Designing an antibody Fv against Trichinella dynein light chain

The target was dynein light chain from Trichinella: MSDHLEKFEKSLSEKYSRNVVILCQEMPNRYVALAVHVAAKGINRELPMEKIVDRIVEACTRAKGHSHWNCIAAPRFGFDVSYAEEYMLQFKIDNHSFLLFRTKEKCGNGEEE

The starting Fv, with its heavy (HC) and light (LC) chains each numbered sequentially, was: VH: QVQLVQSGAEVKKPGSSVKVSCKASGGSLRYSIISWVRQAPGQGLEWMGWILPVIGATNYAQKFQGRVIITADESSNTAYMELNSLKSEDTAVYYCAKAPISYPSGGSIIFDGALDIWGQGTMVTVSS VL: DIVLTQTPLSLPVSLGDQASISCRSSQSLLHSDGNNYLHWYLQKPGQSPKLLIYKASNRFSGVPDRFSGSGSGTDFTLKISRVEAEDLGVYFCSQSLDFNSITFGAGTKLELK

Computed backbone of the complex, before any changes:
Amino acid sequence: MSDHLEKFEKSLSEKYSRNVVILCQEMPNRYVALAVHVAAKGINRELPMEKIVDRIVEACTRAKGHSHWNCIAAPRFGFDVSYAEEYMLQFKIDNHSFLLFRTKEKCGNGEEE
Amino acid sequence: QVQLVQSGAEVKKPGSSVKVSCKASGGSLRYSIISWVRQAPGQGLEWMGWILPVIGATNYAQKFQGRVIITADESSNTAYMELNSLKSEDTAVYYCAKAPISYPSGGSIIFDGALDIWGQGTMVTVSS
Amino acid sequence: DIVLTQTPLSLPVSLGDQASISCRSSQSLLHSDGNNYLHWYLQKPGQSPKLLIYKASNRFSGVPDRFSGSGSGTDFTLKISRVEAEDLGVYFCSQSLDFNSITFGAGTKLELK
């Protein structure tokens, strides 16, 4: 809701010529920008949503070591979150909903940071 | 194959609360959306809400907002639904159900909202 | 809320008949990803509901091919080519286009004449 969030959201929407809405952000702006970039390009290329979420996870994993990144896509959803300690981003591009989050307990070989 | 087993039937008085459990075996609930759906006697199905255990995310149907609490305990692989301020019209069979994971590829998940595995149901009777 | 209207509410049949059940939505269930977020369930007497068809036309694993789903947008149909005794029960359509407000039709009871 803050002015900073609205300006960031607007800049992303303009950059990709899509309606980008950030519903909940608990991660640095660089990861938000990365996730939106990958999602918007995938949508513009009309990739299957499965490939779009795969590409988001891959991009975030490269950006933050071998972290346990997860991305969920659905047509429409919103929720209350009580989770406290991992990166989390809920965003929409037009009518595509995404939830991106990092977990510590994933079986990956990544190191804790 | 995941199986969902629910707690037993309960008889409750108006104004009290009920907490129904839904234990999974054969797979983790961690990355599954778990929905709660109820069915009053002779009636249709009514969605109450869901939880995504990995991050504790919940969503509740507007009708139940403020009365329902859905939780999950990952160590016991069990989801719970608590309904407060019970009324006679809350008499129903309560089901837990999970959505399939369409593309579980290294943390990539698509939920389409279809409910593929259902618990056996828990009858909750609210009577004075 | 998205309202789903099923017709008929009761469908008496003889074994071997073809059966057809309609589900009409108050708004389109077709998402820009090309999928219709409508699902069909069967609840046999004394049992939990079981998934038959997801996303309008996809048979769930283990569902006999005598079941087929069709339709798009607001109008959907479930067909049973040859009714068997094990098919008797109540059929529900459900939508998940709005994951914040999943809804069900009132049900269609398939019963012997």

All structures, and all gains or losses in binding, were computed rather than measured.

1. The first design changed R to N at HC position 30, L to K at HC 52, G to K at HC 56 and S to T at LC 32, and computed binding fell sharply. Originally, HC L52 lay at the edge of target I72 and L99, HC R30 and G56 made only glancing contacts, and LC S32 hydrogen-bonded to target N95. Lysine may have been a poor match for the hydrophobic surface, but the variant could not be placed reliably, so the cause stayed uncertain.

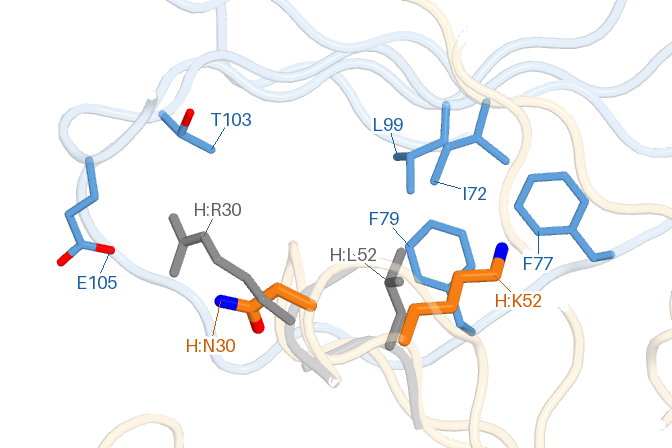
R to N at HC 30 and L to K at HC 52, overlaid on the earlier pose near target I72, L99, T103 and E105, with old side chains gray, new ones orange and target residues blue. Each close-up shows one of several predicted models, with close polar atoms joined by dashes; the text goes by what most predictions agree on, which may be fewer bonds.

2. With S to G at HC position 108 and H to R at LC 31, the modelled interaction became much weaker. HC S108 had rested against target V53 and D54 and hydrogen-bonded to D54. LC H31 had fitted against target P75, N95 and H96, bonding to the N95 backbone. Glycine lacks the hydroxyl and arginine the compact ring, so either could have mattered, although no dependable complex emerged to show it.

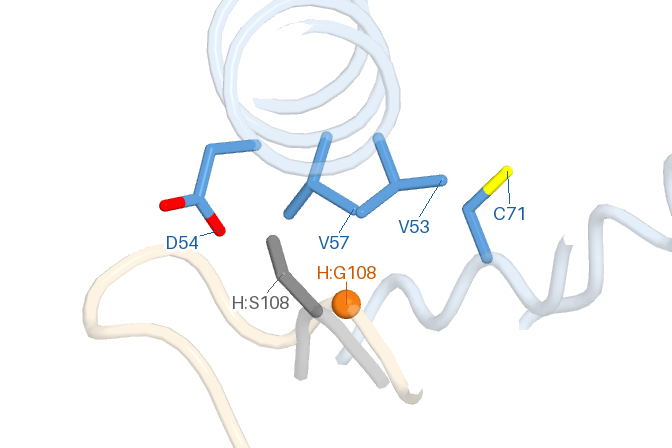
S to G at HC 108, with target V53, D54, V57 and C71.

3. This design combined G to Y at HC position 56, G to V at HC 107, H to N at LC 31 and D to S at LC 33, and predicted affinity decreased. HC G107 had shared a backbone hydrogen bond with target C71, a close approach that a branched side chain might hinder. The LC H31 ring was also removed, while HC G56 and LC D33 had only grazed the target. The new binding geometry was uncertain, and the starting Fv remained the working design.

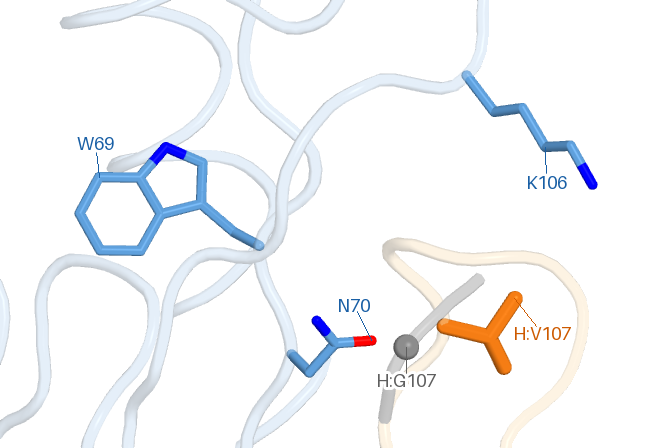
G to V at HC 107, with target W69, N70 and K106.

4. Changing I to V at both HC positions 55 and 110 was computed to be favorable. HC V55 kept contact with target L99 and F101 but gave up Y83, while HC V110 still met target M49, E50 and V53. Elsewhere, LC H31 gained a hydrogen bond to the target P75 backbone, and HC T58 lost its backbone bond to target D80. Valine keeps isoleucine's branched, hydrophobic character with one carbon fewer, which may have eased the fit at either site. Both valines entered the working design.

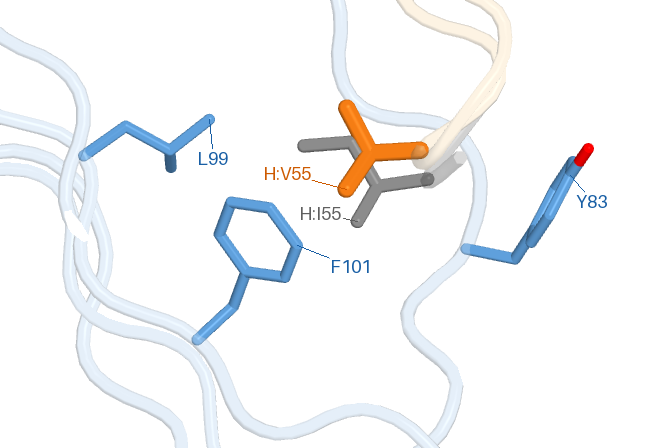
I to V at HC 55, with target Y83, L99 and F101.

5. The HC substitutions R to L at position 30, Y to I at 31, G to V at 107 and I to R at 109 greatly decreased predicted affinity. HC L30 could not keep the salt bridge that arginine made with target E85 in the working design. HC I31 touched target C107, whereas tyrosine had lain against N70 and F101. HC V107 no longer bonded to the target C71 backbone, although HC R109 preserved the backbone pairing with C71 and A73. Any of these losses could have contributed.

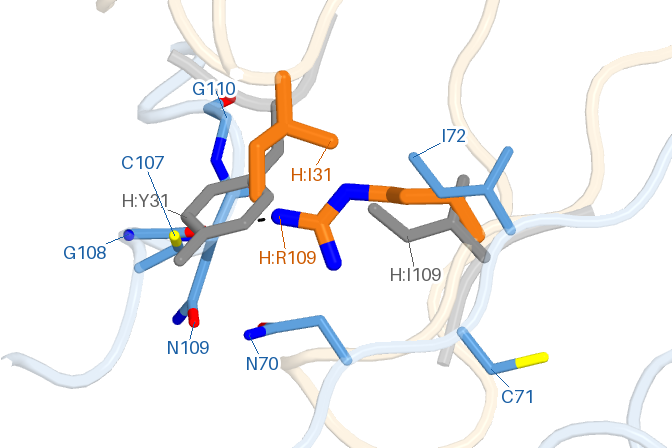
I to R at HC 109 and Y to I at HC 31, with target N70, C71, I72, C107 and G108.

6. When V to Y at HC position 110 was paired with H to N at LC 31, computed binding went down. HC Y110 retained target M49 and E50 but exchanged V53 for A73. LC N31 only brushed target P75, N95 and H96, losing histidine's snug fit and its hydrogen bonds to the target backbone. New bonds from the HC backbone to target S82 and Y83 apparently did not compensate.

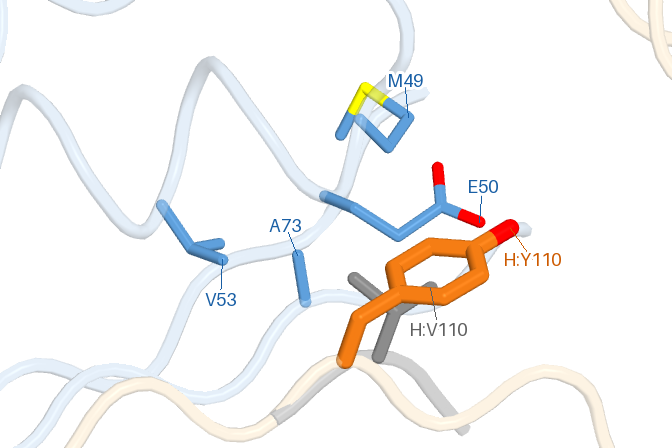
V to Y at HC 110, with target M49, E50, V53 and A73.

7. The next design carried W to L at HC position 50, A to N at HC 57, Y to K at HC 103 and N to Q at LC 100, and the modelled interaction weakened. HC W50 had lain against target F77 and F79, which the smaller leucine failed to engage. HC N57 added a hydrogen bond to the target D80 backbone, HC K103 formed a salt bridge with target D54, and LC Q100 kept the bond to target G78. Lost aromatic packing, along with a lost backbone bond from LC F99 to target R76, may have outweighed the polar gains.

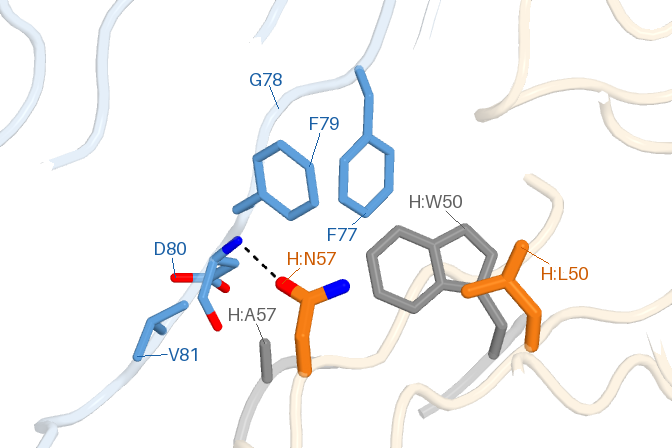
A to N at HC 57 and W to L at HC 50, with target F77, F79 and D80.

8. Substituting A to F at HC position 57 and S to N at HC 105 was computed to be strongly unfavorable. HC A57 had contacted target F79, and phenylalanine also reached V81, M88 and L99. HC N105 lost serine's faint contact with target D54. Meanwhile, the salt bridge from HC R30 to target E85 disappeared, as did some LC contacts with target P75. The bulky ring may have gained local contact by displacing the rest of the binder.

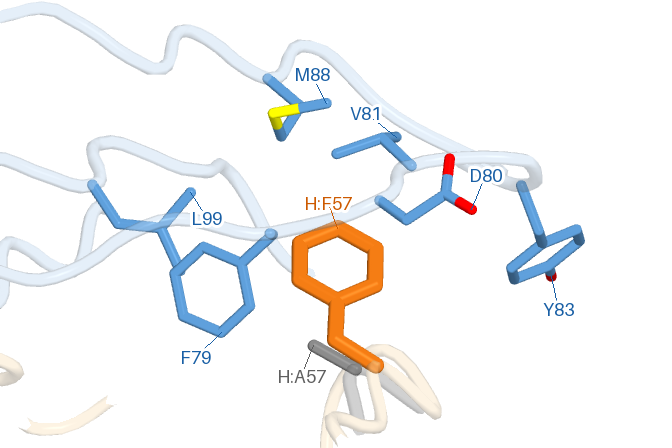
A to F at HC 57, with target F79, V81, M88 and L99.

9. After Y to A at HC position 31 and I to F at HC 109, predicted affinity dropped steeply. HC A31 no longer reached target N70 and F101. HC F109 kept the backbone bonds to target C71 and A73 and touched both N70 and I72. The missing tyrosine ring was the more visible explanation, but design 5 had also altered both positions, so a cost from replacing HC I109 could not be excluded.

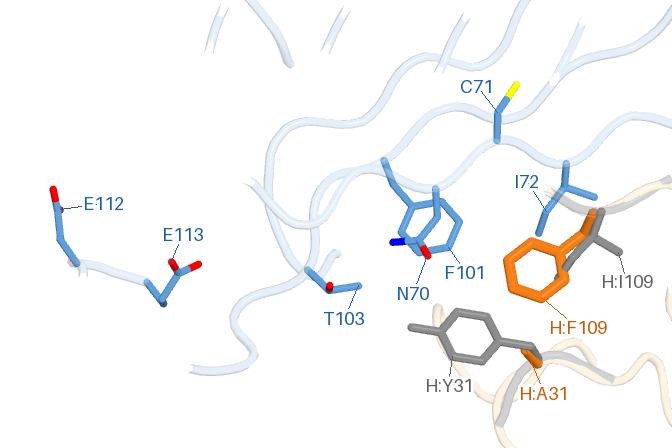
I to F at HC 109 and Y to A at HC 31, with target N70, C71, I72 and F101.

10. This design combined L to F at HC position 52, A to G at HC 57, I to R at HC 101 and F to M at LC 99, and computed binding went up. HC F52 extended leucine's contact with target I72 across L99 and F101, while HC G57 eased away from target F79. LC M99 kept the backbone bond to target R76 without the former ring contacts, and HC 101 had no lasting contact before or after. New hydrogen bonds joined HC G56, G107 and S108 to target S82, N70 and V53, respectively, suggesting better seated loops. No single substitution could be credited, and all four entered the working design.

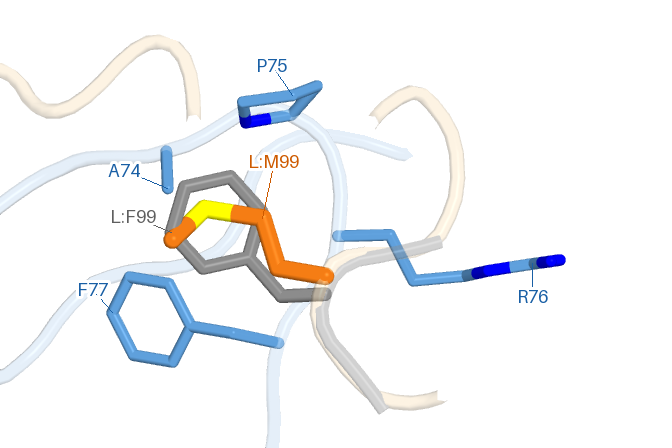
F to M at LC 99, with target A74, P75, R76 and F77.

11. Introducing P to R at HC position 100 and Y to R at HC 103 left predicted affinity about the same. Neither original residue had steadily engaged the target, nor did HC R100. HC R103 formed a salt bridge with target D54, but the recently gained hydrogen bonds to target N70 and V53 were lost, perhaps cancelling the benefit. Neither substitution was kept.

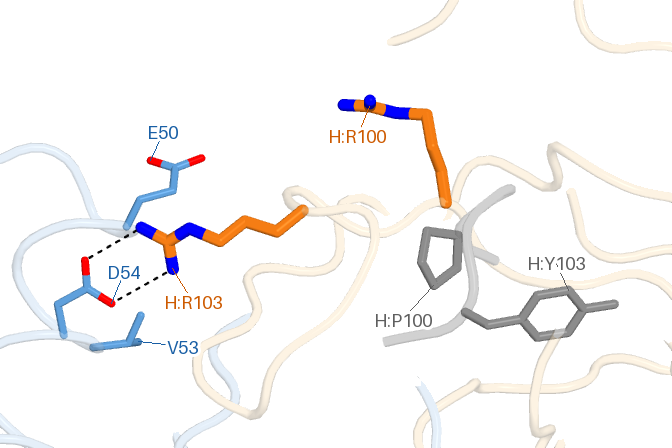
Y to R at HC 103 and P to R at HC 100, with target E50, V53 and D54 and the old binder overlaid on the new pose.

12. Pairing Y to R at HC position 103 with L to F at HC 115 weakened the modelled interaction. HC R103 again bridged to target D54, while HC 115 stayed out of steady contact. HC G107 lost its bond to target N70, HC V110 its contact with target V53, and LC H31 its bond to target P75. Phenylalanine may have acted indirectly through loop shape.

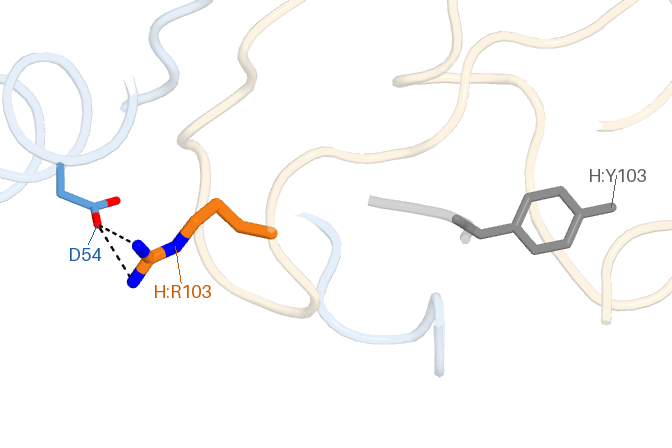
Y to R at HC 103, with target D54 and the old binder superimposed on the new pose.

13. With A to S at HC position 99 and Y to R at HC 103, computed binding declined. Neither position held a stable target contact before or after, so the arginine's salt bridge was evidently not dependable. HC F52 lost target F101, while HC V55 gained target L99. These small shifts did not clearly explain the result.

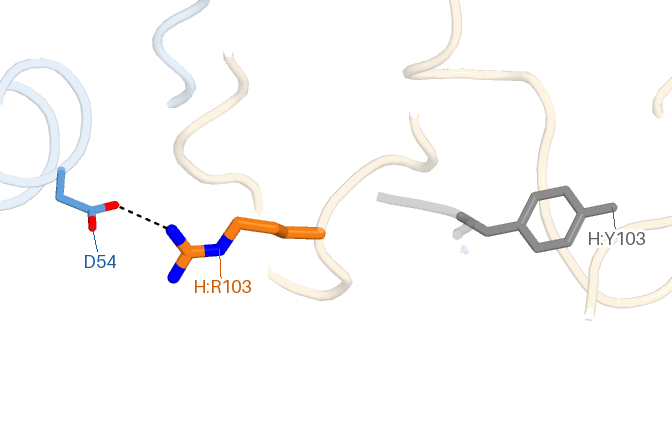
Y to R at HC 103 and target D54, with the old binder laid over the new pose.

14. The combination of R to S at HC position 30 and Y to R at HC 103 was computed to be unfavorable. The short, neutral HC S30 lost the salt bridge to target E85, and HC R103 merely skimmed target N70, which no longer bonded to HC G107. The lost charge pair was a plausible cause, though it was not tested alone.

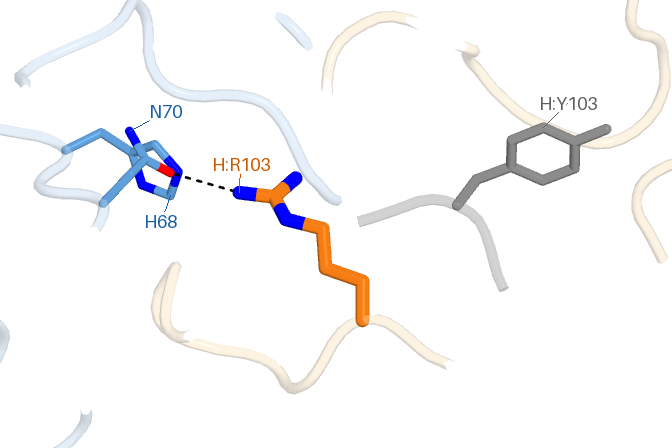
Y to R at HC 103, with target H68 and N70 and the old binder overlaid on the new pose.

15. The HC substitutions R to S at position 30, F to L at 52, G to S at 56 and V to I at 110 decreased predicted affinity. The bridge to target E85 vanished again. HC L52 touched target I72 and F79 but not L99 or F101, and HC S56 lacked glycine's backbone bond to target S82. HC I110 kept target M49, E50 and V53 but lost A73. The cost could have been spread over several sites.

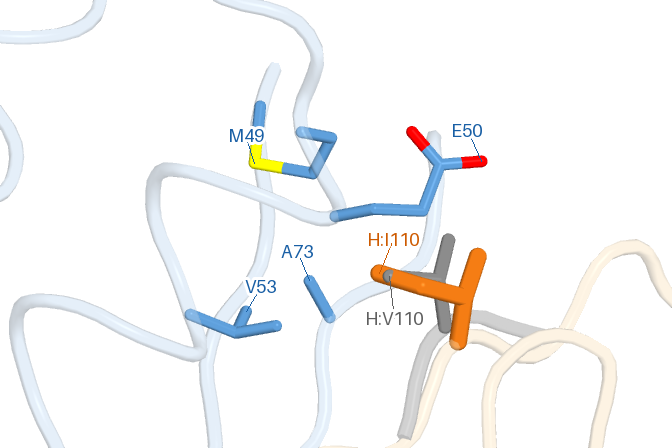
V to I at HC 110, with target M49, E50, V53 and A73.

16. Changing V to P at HC position 55 and N to L at LC 100 made the modelled interaction far weaker. In the working design, HC V55 paired with the backbone of target S82 and Y83. Proline, which has no backbone NH and restricts loop shape, was left with a bond to Y83 alone. HC Y31 and F52 also lost target F101, and HC R30 lost target E85. LC L100 still touched target F77 but lacked asparagine's hydrogen bond to the G78 backbone, so both substitutions removed polar contacts.

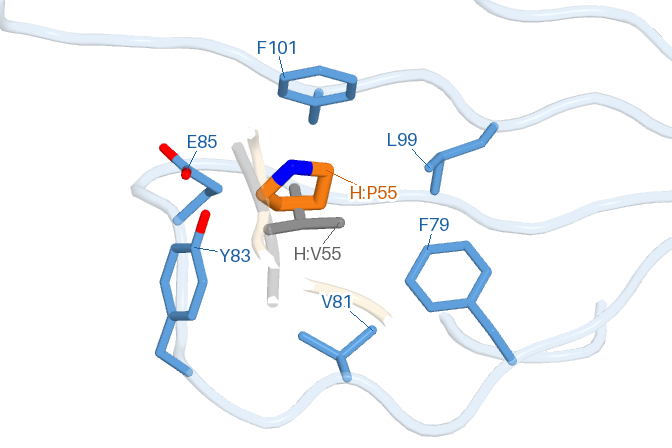
V to P at HC 55, with target F79, V81, Y83, L99 and F101.

17. With F to L at HC position 52 and P to R at HC 100, computed binding was essentially unchanged. HC L52 kept only target I72, and HC R100 made no lasting contact. The hydrogen bonds to target N70 and V53 were lost, while HC S102 gained one to target E50. The phenylalanine's wider reach therefore appeared dispensable, at least in this combination. The working design was retained.

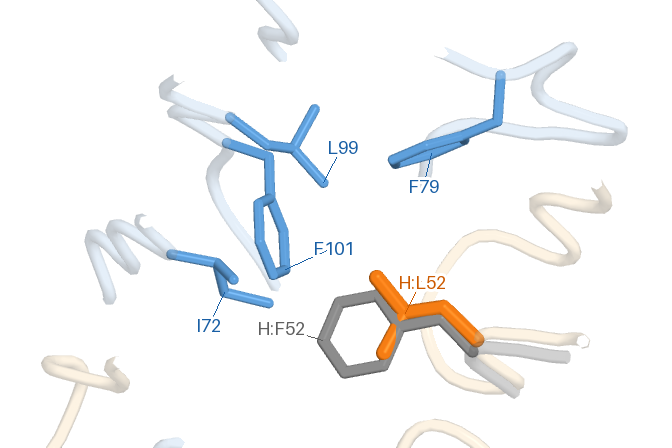
F to L at HC 52, with target I72, F79, L99 and F101.

Design 10 was the best overall, with predicted binding far stronger than at the start. It carried HC F52, V55, G57, R101 and V110 together with LC M99: VH: QVQLVQSGAEVKKPGSSVKVSCKASGGSLRYSIISWVRQAPGQGLEWMGWIFPVVGGTNYAQKFQGRVIITADESSNTAYMELNSLKSEDTAVYYCAKAPRSYPSGGSIVFDGALDIWGQGTMVTVSS VL: DIVLTQTPLSLPVSLGDQASISCRSSQSLLHSDGNNYLHWYLQKPGQSPKLLIYKASNRFSGVPDRFSGSGSGTDFTLKISRVEAEDLGVYFCSQSLDMNSITFGAGTKLELK

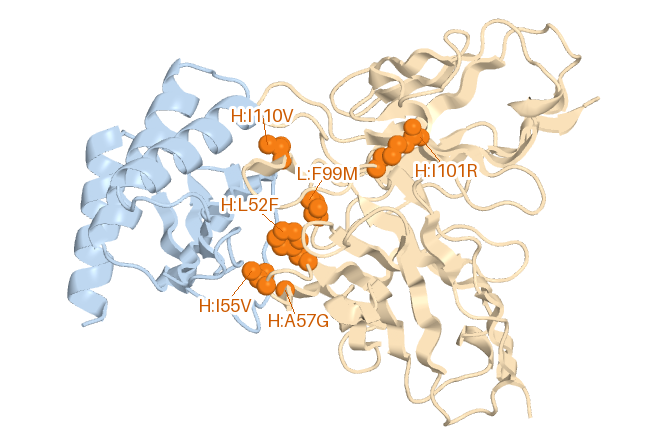
The final complex, with the target pale blue, the binder pale orange and side chains that differ from the start as orange spheres.

The predictions favored a binder that paired with the target's exposed backbone. HC G107, I109 and F111 bonded along the target strand at C71 and A73, HC V55, G56 and T58 along target D80 to Y83, and LC M99 to target R76. Around these bonds, the favored side chains were aromatic at HC 31 and 50, facing target F101 and the F77 and F79 pair, and hydrophobic at HC 52, where either F or L could cover target I72. Compact residues were preferred nearby: valine at HC 55 and 110, and glycine at HC 56, 57 and 107. The favored polar partners were HC R30 for target E85, HC S108 for target D54, LC H31 for target P75 and N95, and LC N100 for target G78.

The predictions disfavored designs with proline at HC 55, added bulk at HC 56, 57, 107 or 110, or loss of the rings at HC 31, HC 50 and LC 31. An extra salt bridge from HC 103 brought no net predicted gain. Because substitutions always came in groups, these preferences remained inferences, but together they pointed to preserving backbone pairing and close fit ahead of adding larger or charged side chains.